# Nanobody design against a TetR/AcrR family regulator

The target was an Actinomycetes protein containing the C-terminal ligand-binding domain of a TetR/AcrR family transcriptional regulator.

Target sequence: MAAYRRLATTAPLPDTGTLRGDVLELLRGANRHWSSPLGAILRELLSAAGGATDFLAQLQDRSGEAAAAPWLTVLGRAVARGEVAPEALHPRVATVAVVLLRNEFVVRGVPTAPDDVLVEITDEVYLPLVRSRGTAPG

Starting binder, a nanobody (VHH) of 116 residues: EVQLQASGGGLVQAGGSLRLSCAASRSILDFILMGWYRQAPGKQRELVASIVNDGTTFYPDSVKGRFAISRDNAENTVYLQMNSLKPEDTAVYYCNTRTFRGGSFWGQGTQVTVSS

A model of the two together, with the target as the first chain:
């Protein structure tokens, strides 16, 4: 438990001035982490546990909360500056991009995700979802 | 399950100052975004200040340079310092928060009246 929580990243949050830029940088950071030797070990541990034990559920809950915080923070800044509606600020919405990236590693078994996949997740899924929340412009 | 208590409103002369407080029933470290809104009679509620959990603040042009949002994590309280008040700042002021778990919570309003 303690060792896994210490492996959860606390890297400085991106502040590129736009939501798109911040999300891409978060995805690139997550991609580097999951591509690293340590990330490969973590994936093997999660796979070996089968994903359904009380221990794994506790680990995922605590790790998931820490992993969601950067996504919620960058989205909160975008809301605060008026780039997106406050209704976008929901944990399921904020984390959809990293969930899709996780699928590349956990399900499809890639050693790293190509950058154009990160761009695709951002531009085709994340931004349309976030921008559709609340009242659409005109 | 977050309760917010706004206070500090009152009657003030134009050019004066007021400080509003928004006390939370739980740790404000659980909040992503905290904001102050105001609503004058017959008008829509409008944002006047916001603060993100990383300390970043935002203000619309109508109050920029006159209003300042801040927070005290130890007291679980968010503040709005209002300076150089104008009669058009007269409104009921509300605080709002959004939590990391997706909830949105509003405080009861506090009346600010600015006389000329």
């Amino acid at each position: 438990m303690a060792a896994y929580r210490r492996l959860a990243t606390t890297a400085p949050l991106p502040d590129t001035g736009t939501l798109r830029g911040d999300v891409l940088e978060l995805l690139r950071g997550a991609n580097r982490h999951w591509s690293s030797p340590l990330g490969a070990i973590l994936r093997e541990l999660l796979s070996a546990a089968g994903g359904a034990t009380d221990f794994l559920a506790q680990l995922q809950d605590r790790s998931g909360e820490a992993a969601a915080a950067p996504w919620l923070t960058v989205l909160g800044r975008a809301v605060a500056r008026g780039e997106v509606a406050p209704e976008a600020l929901h944990p399921r919405v904020a984390t959809v991009a990293v969930v899709l990236l996780r699928n590349e590693f956990v399900v499809r078994g890639v050693p790293t995700a190509p950058d154009d996949v990160l761009v695709e997740i951002t531009d085709e899924v994340y931004l349309p979802l976030v921008r559709s929340r609340g009242t659409a412009p005109g | 399950e977050v309760q917010l208590q706004a206070s500090g409103g009152g009657l003030v002369q134009a050019g004066g100052s007021l400080r509003l407080s928004c006390a939370a029933s739980r740790s404000i470290l659980d909040f992503i975004l905290m904001g102050w809104y105001r609503q004058a009679p017959g008008k829509q509620r409008e944002l006047v200040a916001s603060i993100v959990n990383d300390g970043t603040t935002f203000y619309p042009d109508s109050v920029k340079g006159r209003f300042a949002i801040s927070r005290d994590n130890a007291e679980n309280t968010v503040y709005l310092q209002m300076n150089s008040l104008k009669p058009e700042d007269t409104a009921v002021y509300y605080c709002n928060t959004r939590t990391f778990r997706g909830g949105s919570f509003w405080g009861q309003g506090t009346q600010v009246t600015v006389s000329s």

The site covered a helical stretch of the target from Ala69 to Arg81 and continued through Pro86, Leu89, His90 and Pro91. The binder's CDR1 loop met a hydrophobic patch formed by target Leu72, Val79, Ala80 and Leu89. CDR2 lay along target Thr73 to Arg81, while CDR3 reached target Glu65, Ala69, Leu72, Pro86 and Leu89.

All structures and binding outcomes here were computed, and none came from an experiment. Numbering is sequential along each chain and follows no antibody scheme. Each variant was made by mutating the working design, meaning the best binder so far, and was compared with it.

## CDR3 and the edges of the site

The first variant combined Asn53 to Asp, Arg98 to His, Phe100 to Ile and Arg101 to Lys. Asn53 had hydrogen-bonded to target Thr73, and Arg98 had lain against target Pro86 and Leu89, with a hydrogen bond to the proline's backbone. Phe100 had covered target Ala69 and Leu72, and Arg101 had formed a salt bridge with target Glu65.

This was a better predicted binder and became the working design. Asp53 kept the hydrogen bond, His98 kept only target Leu89, Ile100 kept only target Leu72, and Lys101 grazed target Pro91. These sparser contacts did not explain the gain.

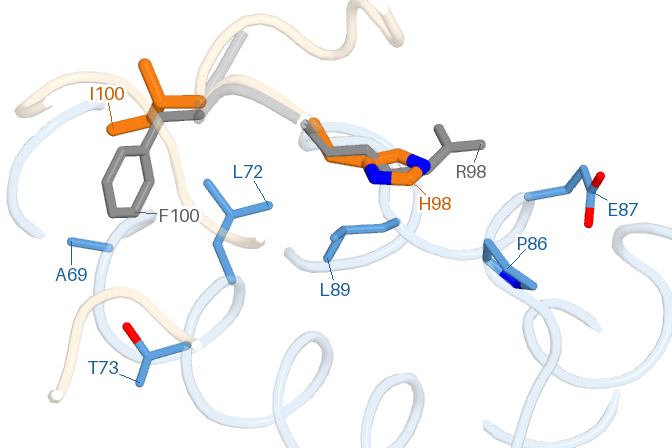
Binder Phe100 to Ile and Arg98 to His near target Ala69, Leu72, Pro86 and Leu89, with old side chains gray, new ones orange and target residues blue. In every panel, a dashed line is a polar contact in that particular model; the text goes by what most predictions agree on, which may be fewer bonds.

Asp30 to Leu changed a CDR1 residue that had no lasting contact with the target. The mutation was expected to help and was kept. Leu30 found no regular partner either, and binder Ile100 lost its contact with target Leu72, so the interface offered no clear reason.

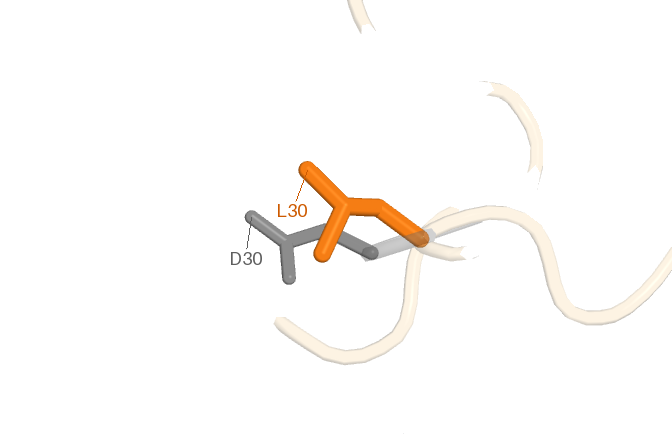
Binder Asp30 to Leu, with no target residue near enough to be drawn.

## CDR1 and CDR2 along the helix

Ile32 to Val, Asp54 to Leu, Thr56 to Tyr and Ile100 to Thr came together. Ile32 had rested on target Leu72 and Leu89, and Asp54 on target Thr73 and Arg77, forming a salt bridge with the arginine. Thr56 had brushed that same arginine, and Ile100 had met target Ala2.

The variant was much less likely to bind, by the model, and could not be placed reliably. Removing the charge opposite target Arg77 was a plausible cause, although no mutation was tested alone.

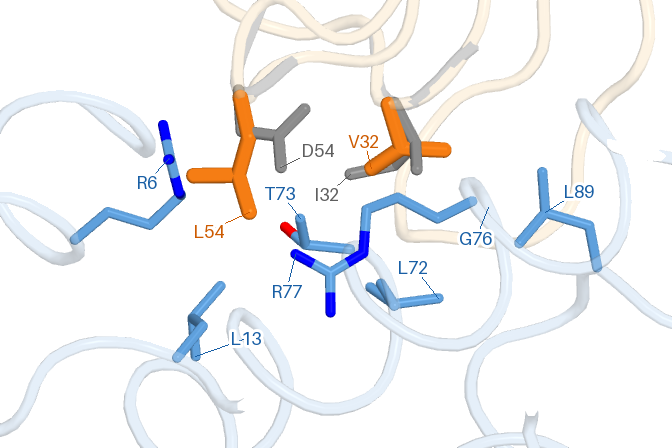
Binder Ile32 to Val and Asp54 to Leu, overlaid on the earlier design's pose, near target Leu72, Thr73, Arg77 and Leu89.

Another variant carried Ser50 to Asn, Val52 to Gln and Lys101 to Arg. Val52 had sat against target Gly76 and Arg77, while Ser50 had only skimmed target Ala80, and Lys101 target Glu65 and Pro91. By the score it was far inferior, and its position on the target was uncertain. A glycine leaves a shallow hollow on a helix, which a long, polar glutamine may have fitted badly, though the other mutations could have contributed.

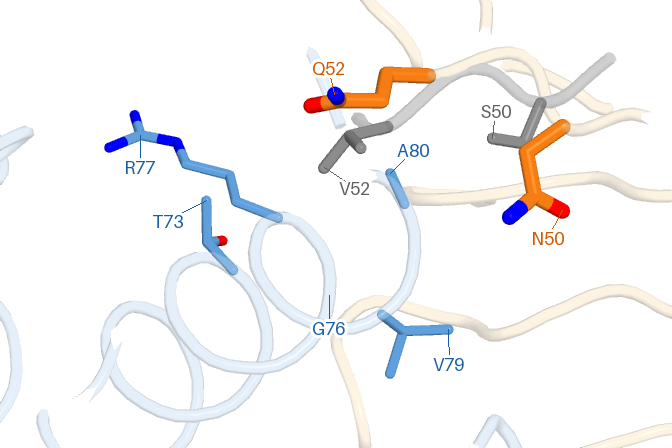
Binder Val52 to Gln and Ser50 to Asn beside target Gly76, Arg77 and Ala80.

Val52 to Ser changed only the residue lying over target Gly76 and Arg77. It was expected to hurt greatly, and no dependable complex emerged. Serine is small, so crowding was an unlikely cause. The hollow more probably needed valine's nonpolar surface.

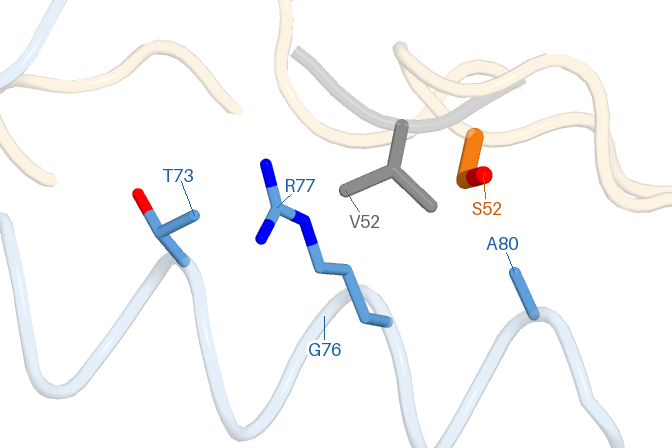
Binder Val52 to Ser beside target Thr73, Gly76, Arg77 and Ala80.

Ile32 to Asp and Leu33 to Arg replaced neighbors that shared target Leu89, with Ile32 also on target Leu72 and Leu33 on target Val79. The result was a far poorer predicted binder.

The nanobody shifted, so that Asp32 hydrogen-bonded to target Tyr4 and Arg33 lay on target Val79 and Ala80. Binder Tyr37 met target Pro86, binder Arg45 formed a salt bridge with target Glu87, and binder Ser50 bonded to the backbone of target Ala80. Meanwhile binder Val52 left the helix and Asp53 lost its bond to target Thr73. The new contacts apparently could not make up for putting charges into a hydrophobic patch.

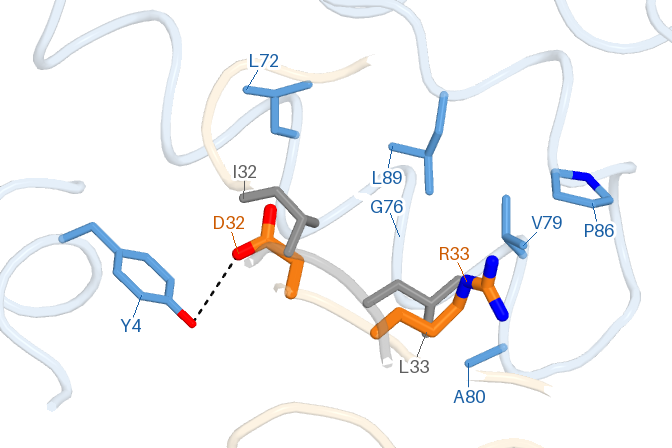
Binder Leu33 to Arg and Ile32 to Asp with target Tyr4, Leu72, Val79, Ala80 and Leu89.

Leu33 to Asp was paired with Thr56 to Val. The leucine had contacted target Val79 and Leu89, and the threonine had just reached target Arg77. The model judged this variant much less likely to bind and gave it no settled position. The cost of burying a carboxylate among nonpolar side chains seemed the likelier cause.

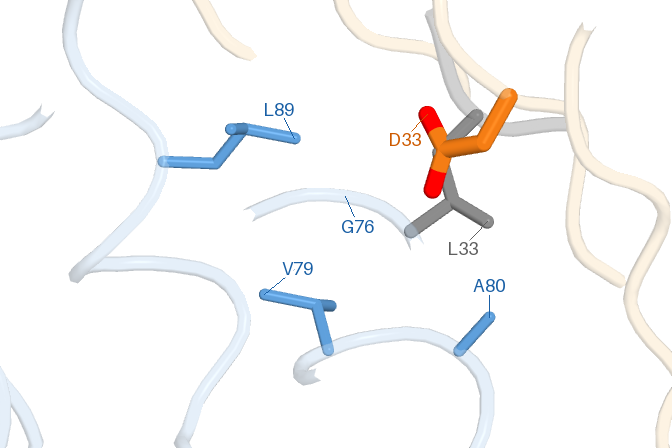
Binder Leu33 to Asp near target Gly76, Val79, Ala80 and Leu89.

## The surfaces around target Leu72, Ala80 and Leu89

Asp53 to Asn, Phe58 to Leu, His98 to Arg and Gly102 to Glu were tried as a set. Asp53 had bonded to target Thr73 and formed a salt bridge with target Arg6. Phe58 had covered target Ala80 and Arg81, His98 had met target Leu89, and Gly102 had lightly touched target His90 and Pro91.

The set was far inferior by the score, with no trustworthy placement. Asn53 and Arg98 had both made contacts in the starting design, which cast some suspicion on binder positions 58 and 102 without singling out either.

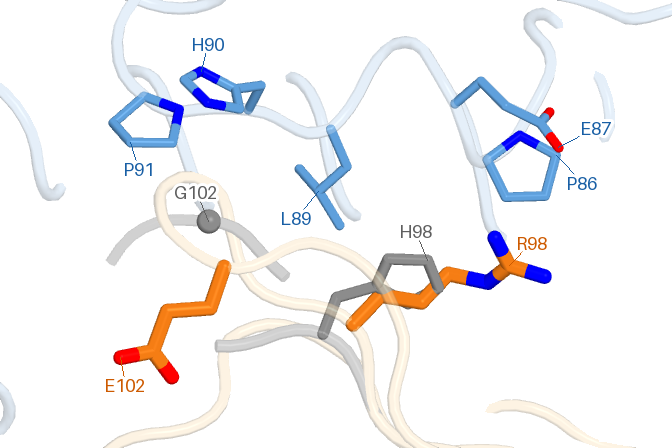
Binder His98 to Arg and Gly102 to Glu, overlaid on the earlier design's pose, near target Pro86, Leu89, His90 and Pro91.

The next variant joined Ile32 to Glu, Ser50 to Asp, Val52 to Ile and Ile100 to Val. On the target, the old residues had respectively touched Leu72 and Leu89, Ala80 (faintly), Gly76 and Arg77, and Ala2. Together the mutations were expected to hurt badly, and the complex was unresolved. New negative charges beside nonpolar target residues may have been responsible, and the effect of Ile52 could not be separated.

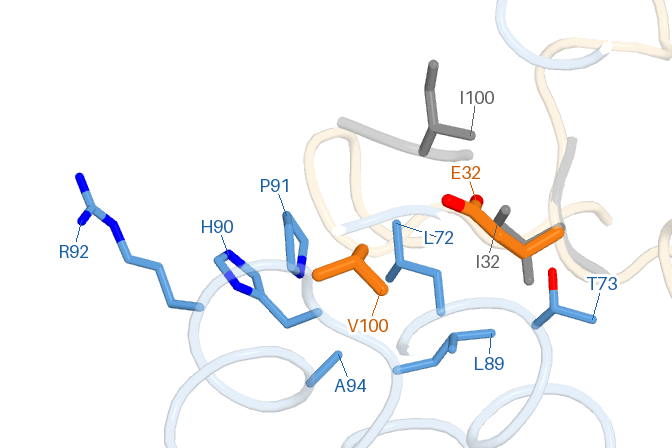
Binder Ile100 to Val and Ile32 to Glu, overlaid on the earlier design's pose, near target Leu72, Leu89, His90 and Pro91.

Leu29 to Phe, Ile32 to Leu and Leu33 to Phe all fell in CDR1. Leu29 had grazed target Ala3, while the other two had covered target Leu72, Val79 and Leu89. This was a much poorer predicted binder, without a reliable orientation. All three positions stayed hydrophobic, which suggested that size and shape also mattered.

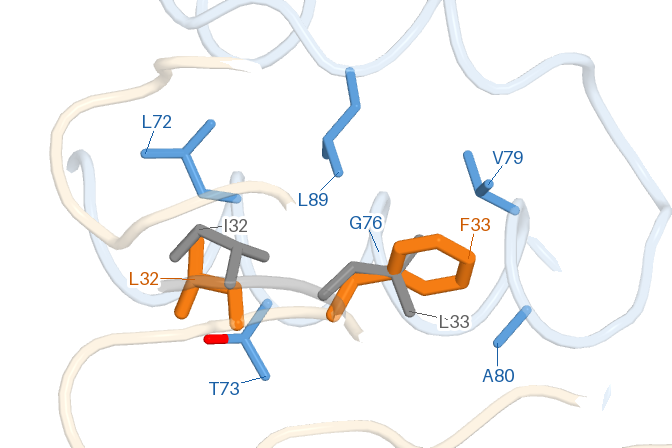
Binder Leu33 to Phe and Ile32 to Leu beside target Leu72, Val79, Ala80 and Leu89.

Leu33 to Ile swapped the residue on target Val79 and Leu89 for its isomer. That alone made the nanobody far less likely to bind, by the model, and left its placement in doubt. Isoleucine branches closer to the backbone, so the patch probably depended on leucine's particular shape.

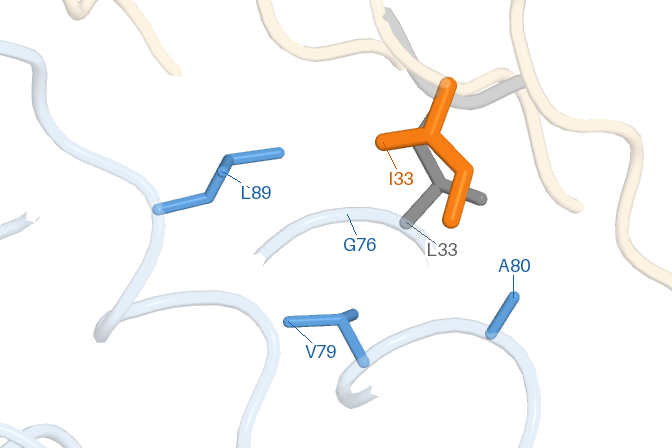
Binder Leu33 to Ile near target Gly76, Val79, Ala80 and Leu89.

Ile32 to Val was then combined with Ile100 to Phe. Ile32 had lain on target Leu72 and Leu89, and Ile100 on target Ala2. The pair was superior by the score and was carried forward.

Val32 held both leucines, while the restored Phe100 reached target Arg5, Ala69 and Leu72. The ring's broader coverage of the helix was a plausible source of the gain, although neither mutation was isolated. The result also suggested that Val32 had not been the main problem in the earlier variant containing Asp54 to Leu.

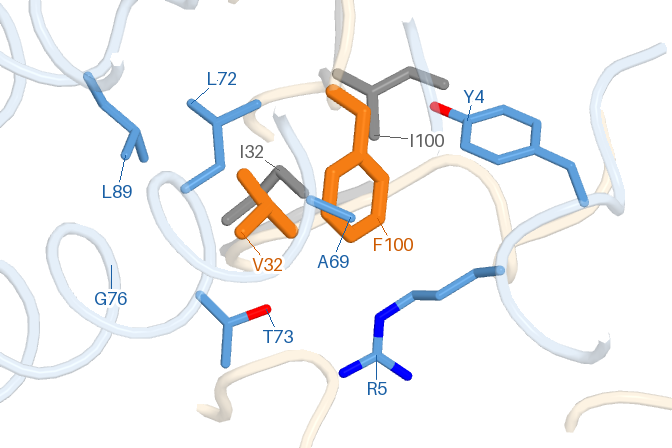
Binder Ile100 to Phe and Ile32 to Val with target Arg5, Ala69, Leu72 and Leu89.

Leu33 to Ala, Asp53 to Thr and Gly102 to Thr spanned all three loops. Leu33 had contacted target Val79 and Leu89, Asp53 had bonded to target Thr73 and paired with target Arg5, and Gly102 had skimmed target Leu89 to Pro91. The combination was expected to hurt severely and yielded no convincing complex. Alanine probably underfilled the hydrophobic patch, but either threonine could also have contributed.

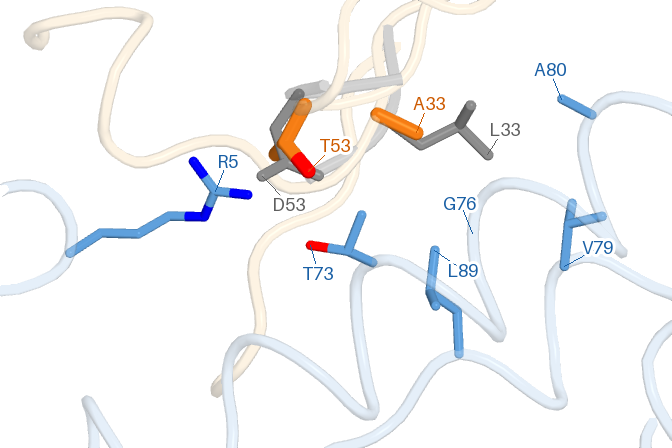
Binder Leu33 to Ala and Asp53 to Thr, overlaid on the earlier design's pose, near target Arg5, Thr73, Val79 and Leu89.

## The helix from target Thr73 to Arg81

Phe58 to Trp enlarged the ring lying on target Ala80 and Arg81. It gave a far poorer predicted binder. Trp58 touched the same two residues, while binder Asp53 lost its salt bridge to target Arg5. The extra bulk may have disturbed CDR2, but the contacts did little to explain so large a drop.

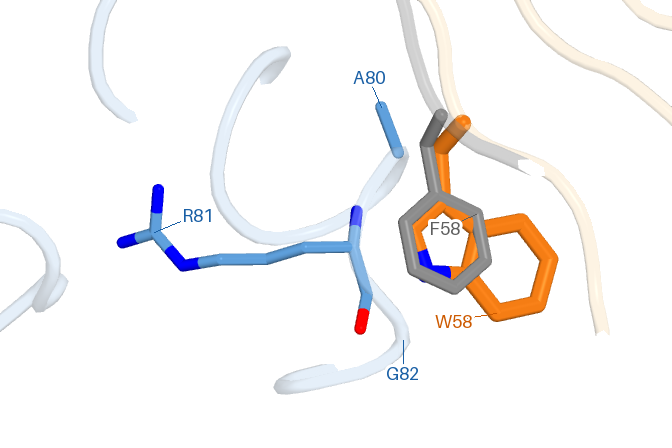
Binder Phe58 to Trp beside target Ala80, Arg81 and Gly82.

Val32 to Ile and Val52 to Thr altered the valine on target Leu72 and Leu89 and the one on target Gly76 and Arg77. By the model, binding became much less likely, and no firm arrangement was found. Ile32 had served in earlier working designs, so Thr52 was the stronger suspect. Threonine resembles valine in shape but carries a hydroxyl, which again pointed to a need for a nonpolar residue.

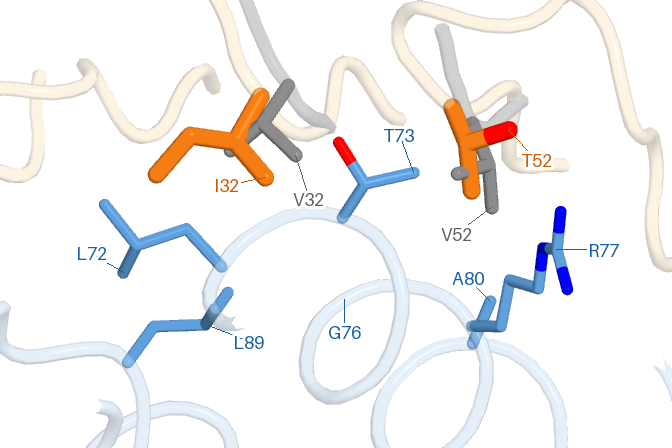
Binder Val32 to Ile and Val52 to Thr near target Leu72, Gly76, Arg77 and Leu89.

Leu29 to Ser, Phe58 to Glu and Gly103 to Arg were made together. Only Phe58 had been in steady contact, with target Ala80 and Arg81. The variant was a better predicted binder and became the working design.

Glu58 kept both contacts, Ser29 and Arg103 made no lasting ones, and binder Phe100 lost target Arg5. A flexible acid may have suited the surroundings of target Arg81, but no salt bridge appeared and the credit could not be assigned to one mutation.

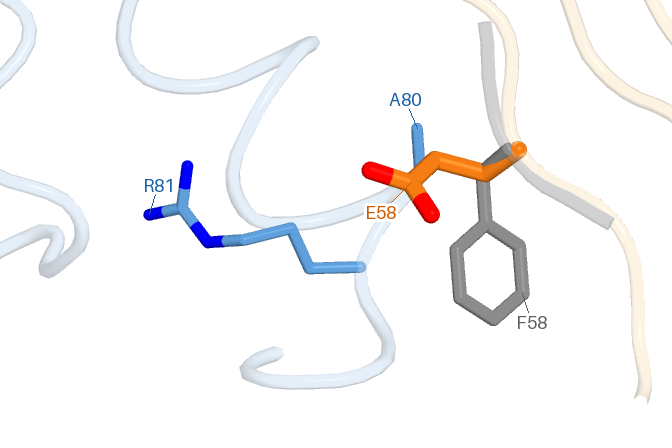
Binder Phe58 to Glu beside target Ala80 and Arg81.

Val32 to Ile, Asp53 to Arg and Lys101 to Arg followed. Val32 had rested on target Leu72 and Leu89, Asp53 had hydrogen-bonded to target Thr73, and Lys101 had brushed target His90 and Pro91. The variant was far inferior by the score.

Ile32 kept both leucines and Arg101 regained the salt bridge with target Glu65, but Arg53 only grazed target Ala69 and Thr73. Losing a short hydrogen-bonding side chain at position 53 probably outweighed the added bridge.

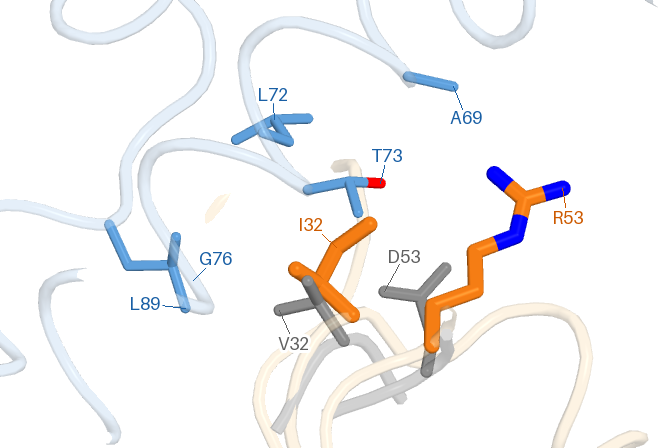
Binder Val32 to Ile and Asp53 to Arg near target Ala69, Leu72, Thr73 and Leu89.

## CDR3 beside target His90

Gly102 to Thr added a side chain where the binder had lightly touched target Leu89, His90 and Pro91. This mutation was expected to hurt greatly, and the nanobody could not be positioned with confidence. There may have been too little room, or the loop may have needed glycine's backbone freedom.

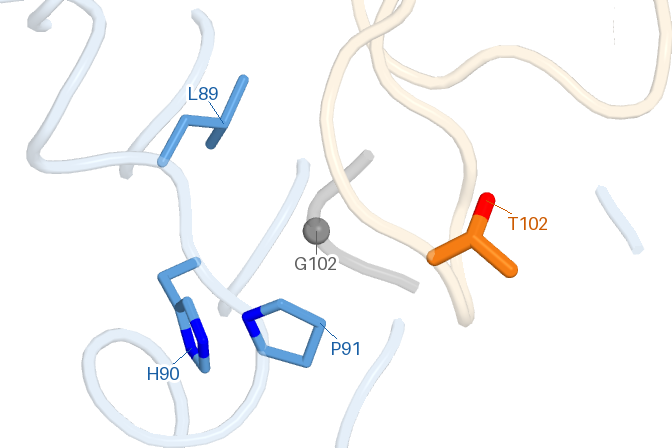
Binder Gly102 to Thr beside target Leu89, His90 and Pro91.

## The whole interface

The best design was the variant that introduced Ser29, Glu58 and Arg103. It also carried Leu30, Val32, Asp53, His98 and Lys101, with position 100 back at its original Phe. It was a far better predicted binder than the start, and its interface was modelled with confidence.

Final sequence: EVQLQASGGGLVQAGGSLRLSCAASRSISLFVLMGWYRQAPGKQRELVASIVDDGTTEYPDSVKGRFAISRDNAENTVYLQMNSLKPEDTAVYYCNTHTFKGRSFWGQGTQVTVSS

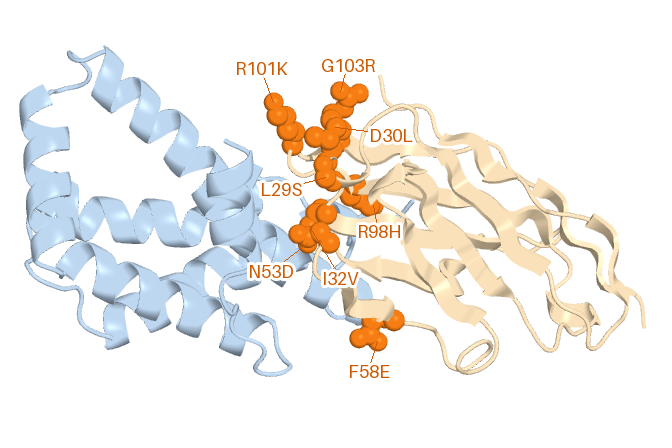
The whole final complex, with the target pale blue, the binder pale orange and side chains that differ from the start shown as orange spheres.

The predictions favored a closely fitted nonpolar center. On the binder, that meant Val32 on target Leu72 and Leu89, Leu33 on target Val79 and Leu89, Val52 over target Gly76 and Arg77, and Phe100 on target Ala69 and Leu72. Isoleucine was workable at positions 32 and 100, but no variant that replaced Leu33 or Val52 was favored.

Around that center, the preferred binder residues were polar. Asp53 hydrogen-bonded to target Thr73, and Asp54 formed a salt bridge with target Arg77, with binder Thr56 alongside. Glu58 lay on target Ala80 and Arg81, and His98 on target Pro86 and Leu89. Support for these choices came from combined mutations and was less direct.

The clearest changes to avoid, each predicted to hurt on its own, were Ile at binder position 33, Ser at 52, Trp at 58 and Thr in place of Gly102. Combined variants also argued against charges at 32 or 33, a long basic residue at 53 and loss of the acid at 54.